# Side-chain substitutions in a minibinder against a Streptomyces CBS domain-containing protein

The site on this CBS domain-containing protein from Streptomyces poses a mixed chemical problem. Nonpolar side chains lie among arginines and exposed backbone groups, so a binder must cover greasy surface while leaving polar groups with partners or water. Here a 69-residue minibinder approaches it with two helices.

Target sequence: MSRQRTAEGGEKGSEMKRRRVGAVMTGDVVRAHGGTSAAELTRWMAEFAINGVPVVDGDDMVIGVVSATDLERARRTGGSSPDRSARTLMSAPAHTVRADDSVVRAARLMSSYGVERLPVVDEEARLVGMLTRRDVLKLFARSDEEIREEVIDEVVLRTLWLNPAGVDVSVRDGVVTVAGFLESSGQAAALVRMTRRIDGVTAVVDRLTHRRAGPWRGPEWDATGDALPPRRPPDVM

Starting binder sequence: SRRAAFERELGEAMNALVSAIFDKILMVLEEAGGDPEKIDVDKAQALFQGEIDRHRPRAEGVYEKYASN

Modelled complex:
């Protein structure tokens, strides 16, 4: 049986092999200095939803990494030392990668060292970015824009014949948010169900509202799009 | 707020998915002997879609929990 998906598979495979850390990394990186306190690090990890902070010196050279595990361990053992800082808590030397390393090699290093993120450095060990497991995953998923376009084109327009100006579709990391005001709960249920079937969609966030609530047997309903009551109205329109 | 709790719990479900897919990336690299040129891209894509499908009920369960008042 010949494979008819080789063009798309070939493109994804070529990107995986060719993609460099620099093309997928985050370049605006929260960084600590040796004197940064454990309290600041804890706050930054919560505020920015991160679990590792690179520690740099005065030249932005990476000297270590403080992980959430490092902070948790310090809390359990260090109730007697209120002045713990990034310098004393960090793992050193830091495990790093270069922007021109392959993403595949970086993933292997993450596994080998048991870390969820790697600082990215230049040839002089200065911090230029951060690579995370989520960044690596982006090489394998359909892009959010591809998913968004397919939802609008195939579900909203072609299948449901809805005005796309009345439906707001946004996609982040394969999570599709749909919002808008529709004529019936059957249309809303069908939009959600059909969106969920699109390859790469990891979940659908349903922020649709509709004119009618409760069971409905109108022509806009079919056996597969059973009427569902609104789950909640939109907080903003 | 209820919206904030919903967004937080959905984020947790998505983080679990990210971890599961990353484990599949590592498995594919191991099977390739660590050689990126030997990675079976079609198999990798199928494994990732499998994890997406497996984790979707958890994410959708968060919607169900917060959809009813």
């Amino acid at each position: 049986m010949s494979r008819q998906r080789t063009a798309e598979g070939g493109e994804k495979g070529s990107e995986m092999k060719r993609r460099r850390v620099g093309a997928v990394m985050t370049g605006d990186v929260v960084r600590a200095h040796g004197g940064t306190s454990a309290a600041e690090l804890t706050r930054w990890m919560a505020e920015f939803a991160i679990n590792g902070v690179p520690v740099v010196d005065g030249d932005d050279m990476v000297i270590g990494v403080v992980s959430a595990t490092d902070l948790e361990r310090a809390r359990r053992t260090g109730g007697s030392s209120p002045d713990r800082s990034a310098r004393t808590l960090m793992s050193a030397p830091a495990h790093t990668v270069r922007a021109d390393d392959s993403v595949v090699r970086a993933a292997r290093l993450m596994s080998s060292y048991g870390v969820e993120r790697l600082p990215v450095v230049d040839e002089e060990a200065r911090l230029v970015g951060m690579l995370t497991r989520r960044d690596v995953l982006k090489l394998f998923a359909r892009s959010d824009e591809e998913i968004r376009e397919e939802v609008i084109d195939e579900v909203v327009l072609r299948t449901l014949w809805l005005n796309p100006a009345g439906v707001d579709v946004s996609v982040r990391d394969g999570v599709v948010t749909v919002a808008g005001f529709l004529e019936s709960s059957g249309q809303a249920a069908a939009l959600v169900r059909m969106t969920r079937r699109i390859d790469g969609v990891t979940a659908v966030v349903d922020r649709l509202t509709h004119r009618r609530a409760g069971p409905w047997r109108g022509p806009e309903w079919d056996a597969t799009g059973d009427a569902l009551p609104p789950r909640r109205p939109p907080d903003v329109m | 707020s209820r919206r904030a709790a919903f967004e937080r719990e959905l984020g947790e479900a998505m983080n679990a998915l990210v971890s599961a897919i990353f484990d599949k990336i590592l498995m594919v690299l191991e099977e390739a002997g660590g050689d990126p040129e030997k990675i079976d891209v079609d198999k990798a894509q199928a494994l990732f879609q499998g994890e997406i499908d497996r984790h979707r009920p958890r994410a959708e369960g968060v919607y169900e929990k917060y959809a009813s008042n």

All structures and binding effects described here are computed, not measured. Each variant is made from, and compared with, the working design, meaning the best so far. Substitutions are always in the binder.

## Arginine in place of Glu60

The variant with arginine in place of Glu60 shows poorer predicted binding. Glutamate forms a salt bridge with target Arg196, whereas the variant cannot be placed reliably. Repulsion between the two arginines is a plausible cause, and Glu60 stays.

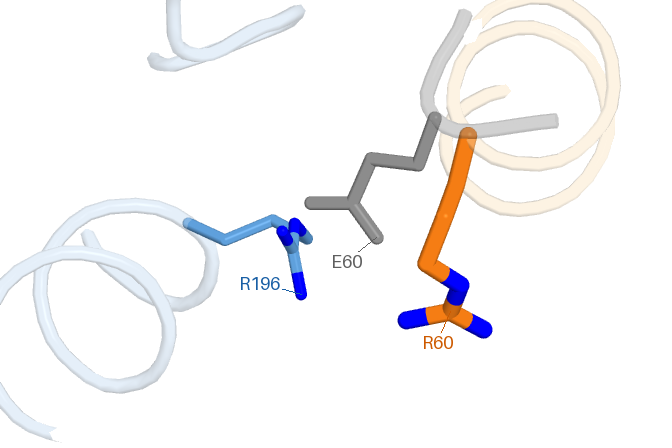
Arginine in place of Glu60 near target Arg196, with the old side chain gray, the new one orange and the target blue. Dashes in these pictures mark polar contacts in a single prediction; a bond that most other predictions lack is treated as absent in the text.

## Aspartate in place of Glu64

With aspartate in place of Glu64, the computed result is parity with the working design. Neither acid holds a steady contact with the target, which may explain the tolerance. Glu64 is kept.

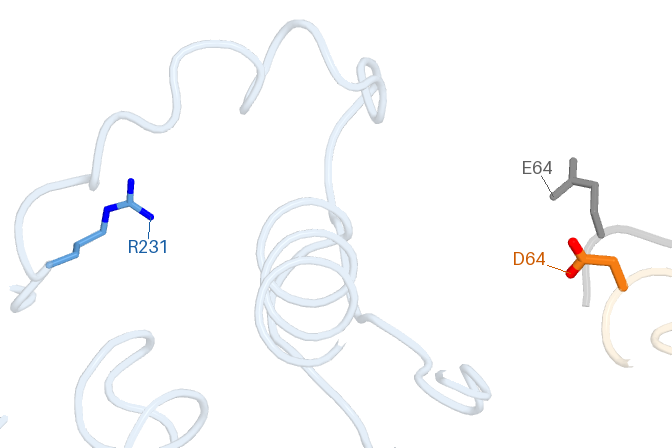
Aspartate in place of Glu64, shown with target Arg231.

## Glutamine in place of Phe22

The model says glutamine in place of Phe22 weakens the interface. The ring lies against target Ala107, Met110, Arg133, Val136 and Leu137, while the glutamine variant has no dependable bound arrangement. A polar amide probably suits this largely nonpolar pocket poorly, and Phe22 remains.

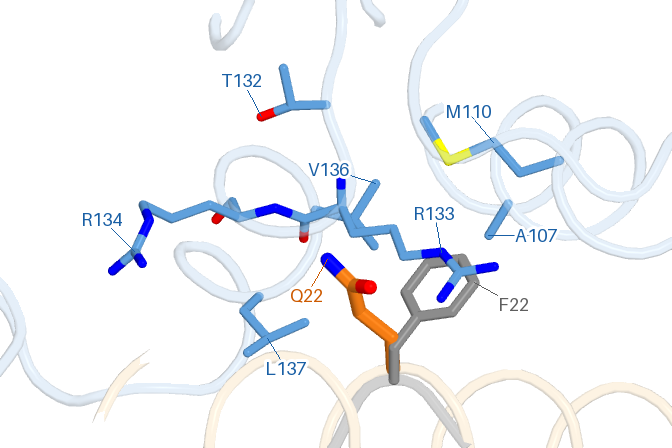
Glutamine in place of Phe22, overlaid on the working design's pose among target Ala107, Met110, Arg133, Val136 and Leu137.

## Isoleucine in place of Leu29

The predicted effect on affinity of isoleucine in place of Leu29 is strongly beneficial. Both isomers touch target Val104 and Arg108, but the surroundings change. Binder Leu26 now meets target Arg108, binder Glu30 forms a salt bridge with that arginine, and binder Phe48 reaches target Ala141, although binder Ile25 leaves target Leu137. Branching nearer the backbone may seat the helix more favorably. Ile29 enters the working design.

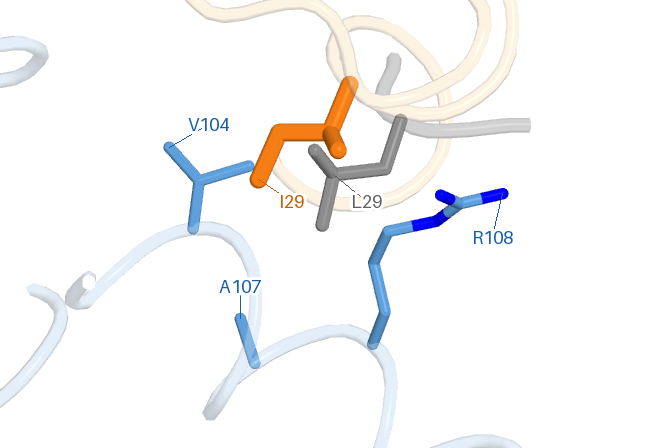
Isoleucine in place of Leu29 beside target Val104, Ala107 and Arg108.

## Methionine in place of Phe22

The variant with methionine in place of Phe22 is expected to bind less strongly. Methionine keeps most of the ring's partners but misses target Met110, and binder Leu26 shifts from target Arg108 to Ala107. Nonpolar character alone seems insufficient, so phenylalanine is retained.

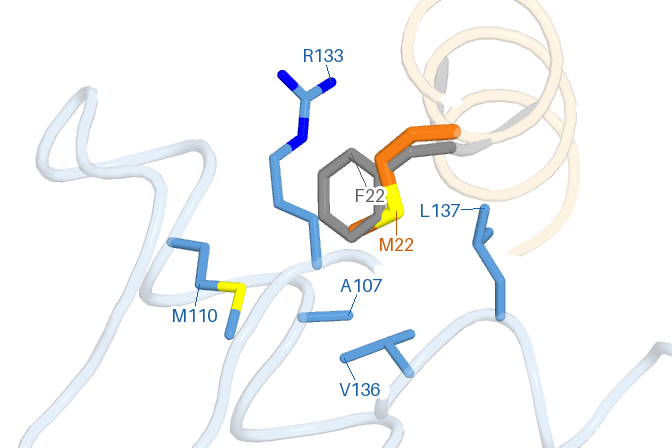
Methionine in place of Phe22 among target Ala107, Met110, Arg133, Val136 and Leu137.

## Leucine in place of Ile25 and isoleucine in place of Leu26

The variant with leucine in place of Ile25 and isoleucine in place of Leu26 shows better predicted binding. Position 25 keeps target Phe140 and regains Leu137, while position 26 keeps target Ser111 and trades Arg108 for Ala107. Binder Gln45 gains a hydrogen bond to the backbone of target Phe140, though binder Val18, Val41 and Ala44 lose some packing. The exchanged shapes may fit the nonpolar surface better, but neither can be credited alone. Both are carried forward.

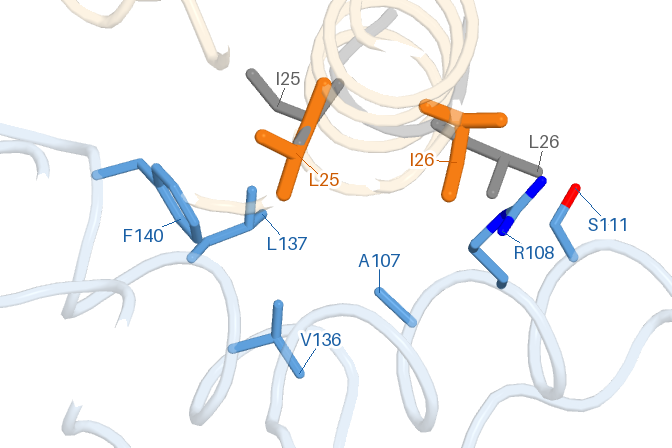
Leucine in place of Ile25 and isoleucine in place of Leu26, with target Ala107, Arg108, Ser111, Leu137 and Phe140.

## Lysine in place of Ile21

For lysine in place of Ile21, the computed result is a gain over the working design. Lysine preserves the contact with target Leu137, which binder Phe48 now also touches, while binder Ile52 leaves target Thr202. Its hydrocarbon stem may pack while its amine stays solvated, although no new salt bridge explains the gain. Lys21 is adopted.

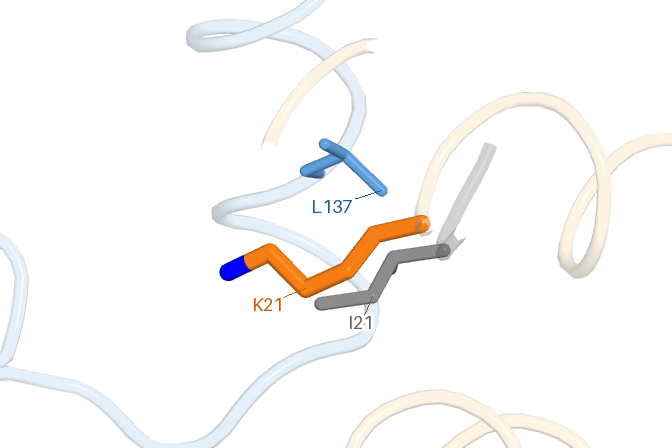
Lysine in place of Ile21 beside target Leu137.

## Isoleucine in place of Phe22

In the model, isoleucine in place of Phe22 weakens the interface. It retains target Arg133, Val136 and Leu137 but loses Ala107 and Met110, and binder Leu25 slips off target Leu137. New hydrogen bonds from binder Ser19 and Arg56 apparently cannot offset an underfilled pocket. Phe22 stays.

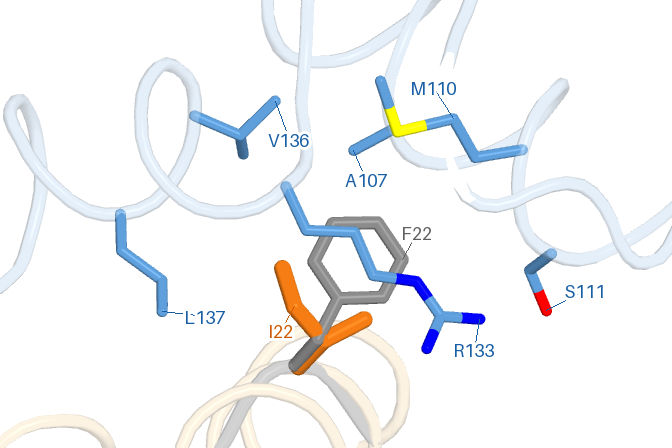
Isoleucine in place of Phe22, shown with target Ala107, Met110, Arg133, Val136 and Leu137.

## Leucine in place of both Val18 and Glu37

No effect on affinity is expected from leucine in place of both Val18 and Glu37. Leu18 adds target Arg133 and Leu137 to valine's contact with Arg134, but binder Asn15 loses its hydrogen bond to target Arg134, perhaps cancelling the benefit. Position 37 only grazes the target either way. Neither substitution is kept.

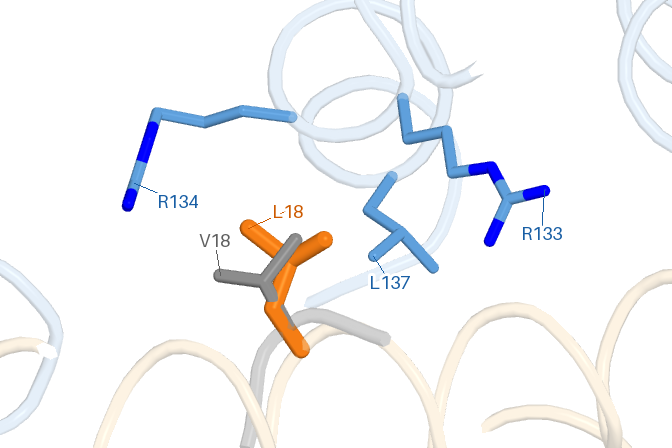
Leucine in place of Val18 near target Arg133, Arg134 and Leu137.

## Aspartate in place of Pro36 and glutamine in place of Arg56

The variant with aspartate in place of Pro36 and glutamine in place of Arg56 is predicted to bind about as strongly. Asp36 keeps target Val104 and adds a salt bridge to Arg19. Gln56 removes a like charge beside target Arg196 and hydrogen-bonds to its backbone, while preserving the bond to Val201. These seemingly helpful contacts leave the tie unexplained, and the working design stands.

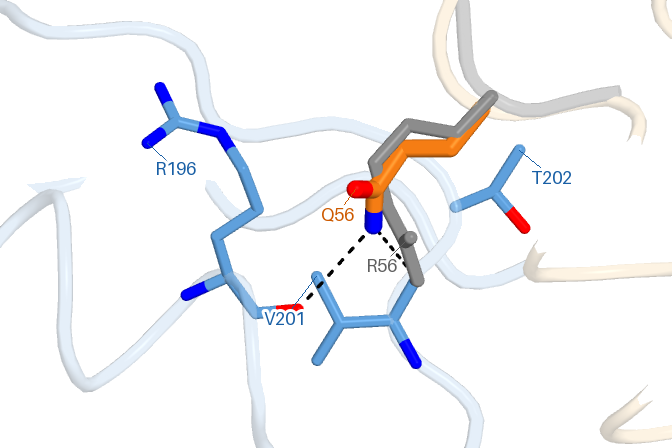
Glutamine in place of Arg56 near target Arg196, Val201 and Thr202.

## Glutamine in place of Met14

The variant with glutamine in place of Met14 shows essentially unchanged predicted binding. Methionine rests on target Thr202, whereas glutamine merely brushes target Arg134. Binder Ile52 takes up the threonine contact, possibly compensating. Met14 remains.

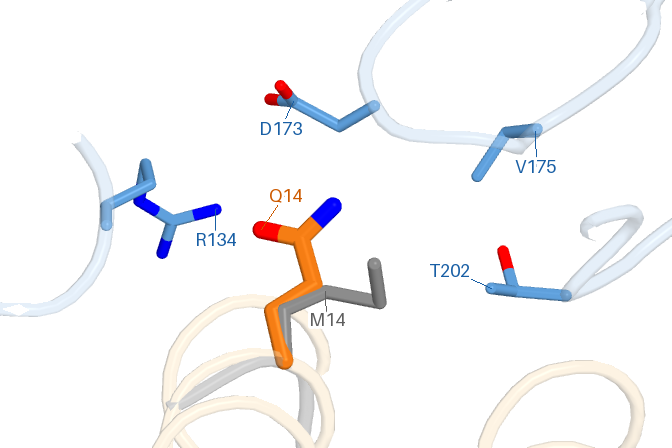
Glutamine in place of Met14, shown with target Arg134 and Thr202.

## Lysine in place of Arg56

Modelled binding with lysine in place of Arg56 is level with the working design. Lysine keeps the hydrogen bond to target Val201, adds one to the Arg196 backbone and touches Thr202. However, the like charges remain close, and binder Glu60 loses its bond to the backbone of target Val204. These changes may balance, and Arg56 is retained.

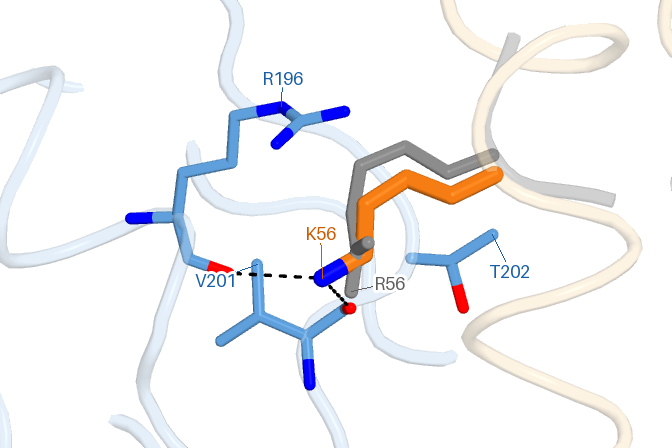
Lysine in place of Arg56 near target Arg196, Val201 and Thr202.

## Glutamate in place of Pro36

The model says glutamate in place of Pro36 leaves the interface about as strong. Like proline it touches target Val104, and it adds a salt bridge to Arg20 and a hydrogen bond to Ser102. Such pairings may barely repay the cost of displacing water. Pro36 stays.

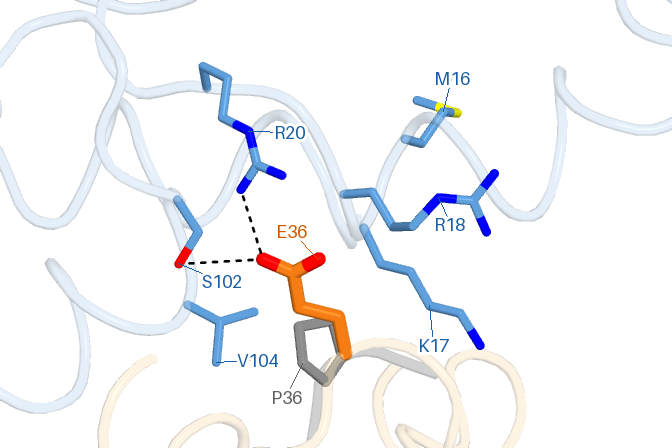
Glutamate in place of Pro36 near target Arg20, Ser102 and Val104.

## Valine in place of Ile39 and glutamine in place of Arg56

No change in affinity is expected from valine in place of Ile39 together with glutamine in place of Arg56. Position 39 moves from target Val104 to Lys17, which forms hydrogen bonds with the binder's loop backbone. Gln56 again bonds to the backbone of target Arg196 and Val201. The pair seems to exchange comparable interactions and is not adopted.

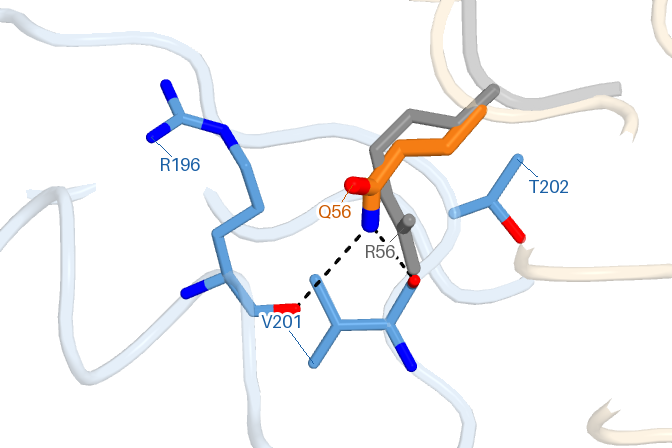
Glutamine in place of Arg56, shown with target Arg196, Val201 and Thr202.

## Aspartate in place of Pro36

The variant with only aspartate in place of Pro36 is predicted to bind about as strongly. Contact with target Val104 persists, joined by a salt bridge to Arg19 and a hydrogen bond to its backbone. As with glutamate, competition from water may limit the reward, and proline is kept.

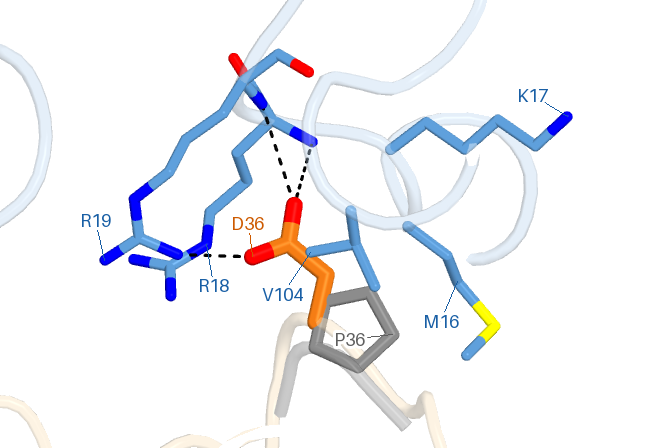
Aspartate in place of Pro36 near target Arg19 and Val104.

## Asparagine in place of Met14

The variant with asparagine in place of Met14 shows much the same computed binding. Asparagine gives up target Thr202 and scarcely reaches Arg134, while binder Val18 shifts from target Arg134 to Leu137. Binder Ile52 again covers the threonine, which may explain why both amides are tolerated. Met14 stays.

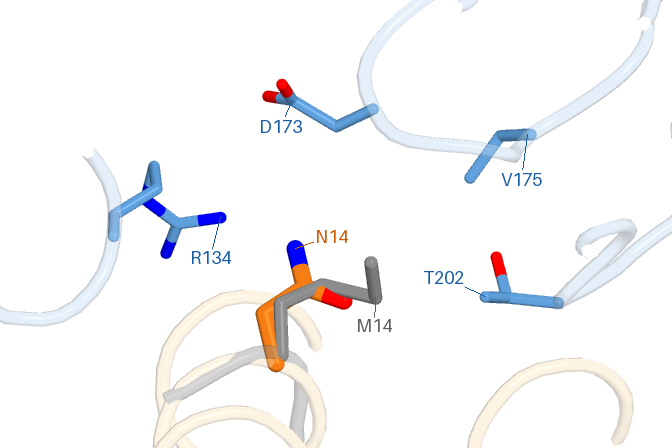
Asparagine in place of Met14, shown with target Arg134 and Thr202.

## Tyrosine in place of Gly33 and valine in place of Tyr63

With tyrosine in place of Gly33 and valine in place of Tyr63, the predicted result is parity. Position 33 only skims target Arg108 before and after. Val63 keeps target Val205 but loses Val175 and Ala203. Binder Met14 and Ile52 reach target Val175 and Thr202 respectively, perhaps making up the difference. Neither substitution is carried forward.

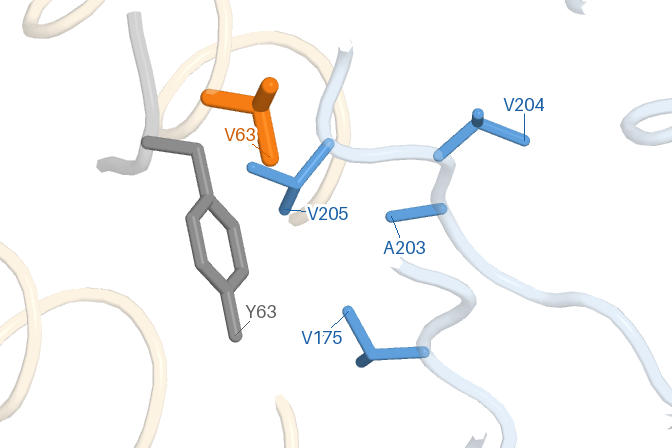
Valine in place of Tyr63, shown with target Val175, Ala203, Val204 and Val205.

## Aspartate in place of Glu30

According to the model, aspartate in place of Glu30 leaves the interface intact, with no gain. Both acids form a salt bridge with target Arg108, whose flexible side chain presumably accommodates either length. Glu30 remains.

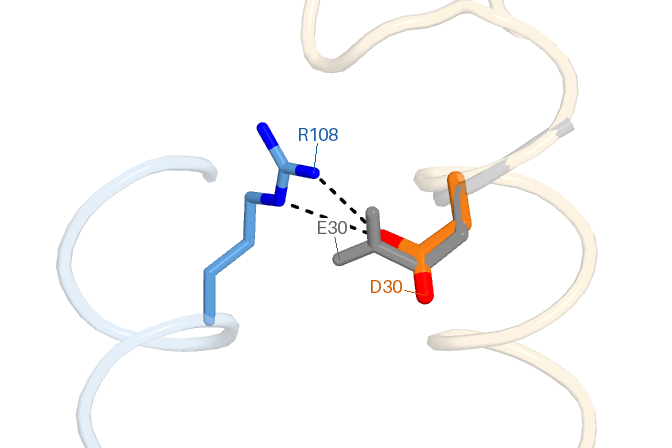
Aspartate in place of Glu30 beside target Arg108.

## The final design and what the target favors

The best design overall carries lysine in place of Ile21, leucine in place of Ile25, and isoleucine in place of both Leu26 and Leu29. It is predicted to bind far better than the start, through a confidently modelled interface.

Final binder sequence: SRRAAFERELGEAMNALVSAKFDKLIMVIEEAGGDPEKIDVDKAQALFQGEIDRHRPRAEGVYEKYASN

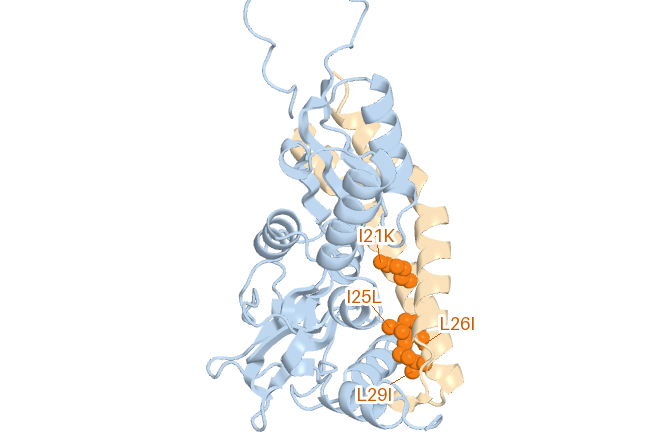
The final complex, with the target pale blue, the binder pale orange and side chains that differ from the start as orange spheres.

The predictions favor a closely fitted nonpolar face on the binder's first helix. Phe22 occupies the pocket around target Met110 and Leu137, and isoleucine at 29, against target Val104 and Arg108, brings the largest gain. Leu25 and Ile26 are favored as a pair, and lysine is preferred to isoleucine at 21. Acids meet the flanking arginines: binder Glu60 pairs with target Arg196, and either acid at 30 with target Arg108.

The changes to avoid, on these predictions, are glutamine, methionine or isoleucine at binder position 22 and arginine at 60. Binder positions 14, 36, 56 and 64 tolerate the alternatives tried, but extra polar contacts from the loop or position 56 bring no expected gain in affinity.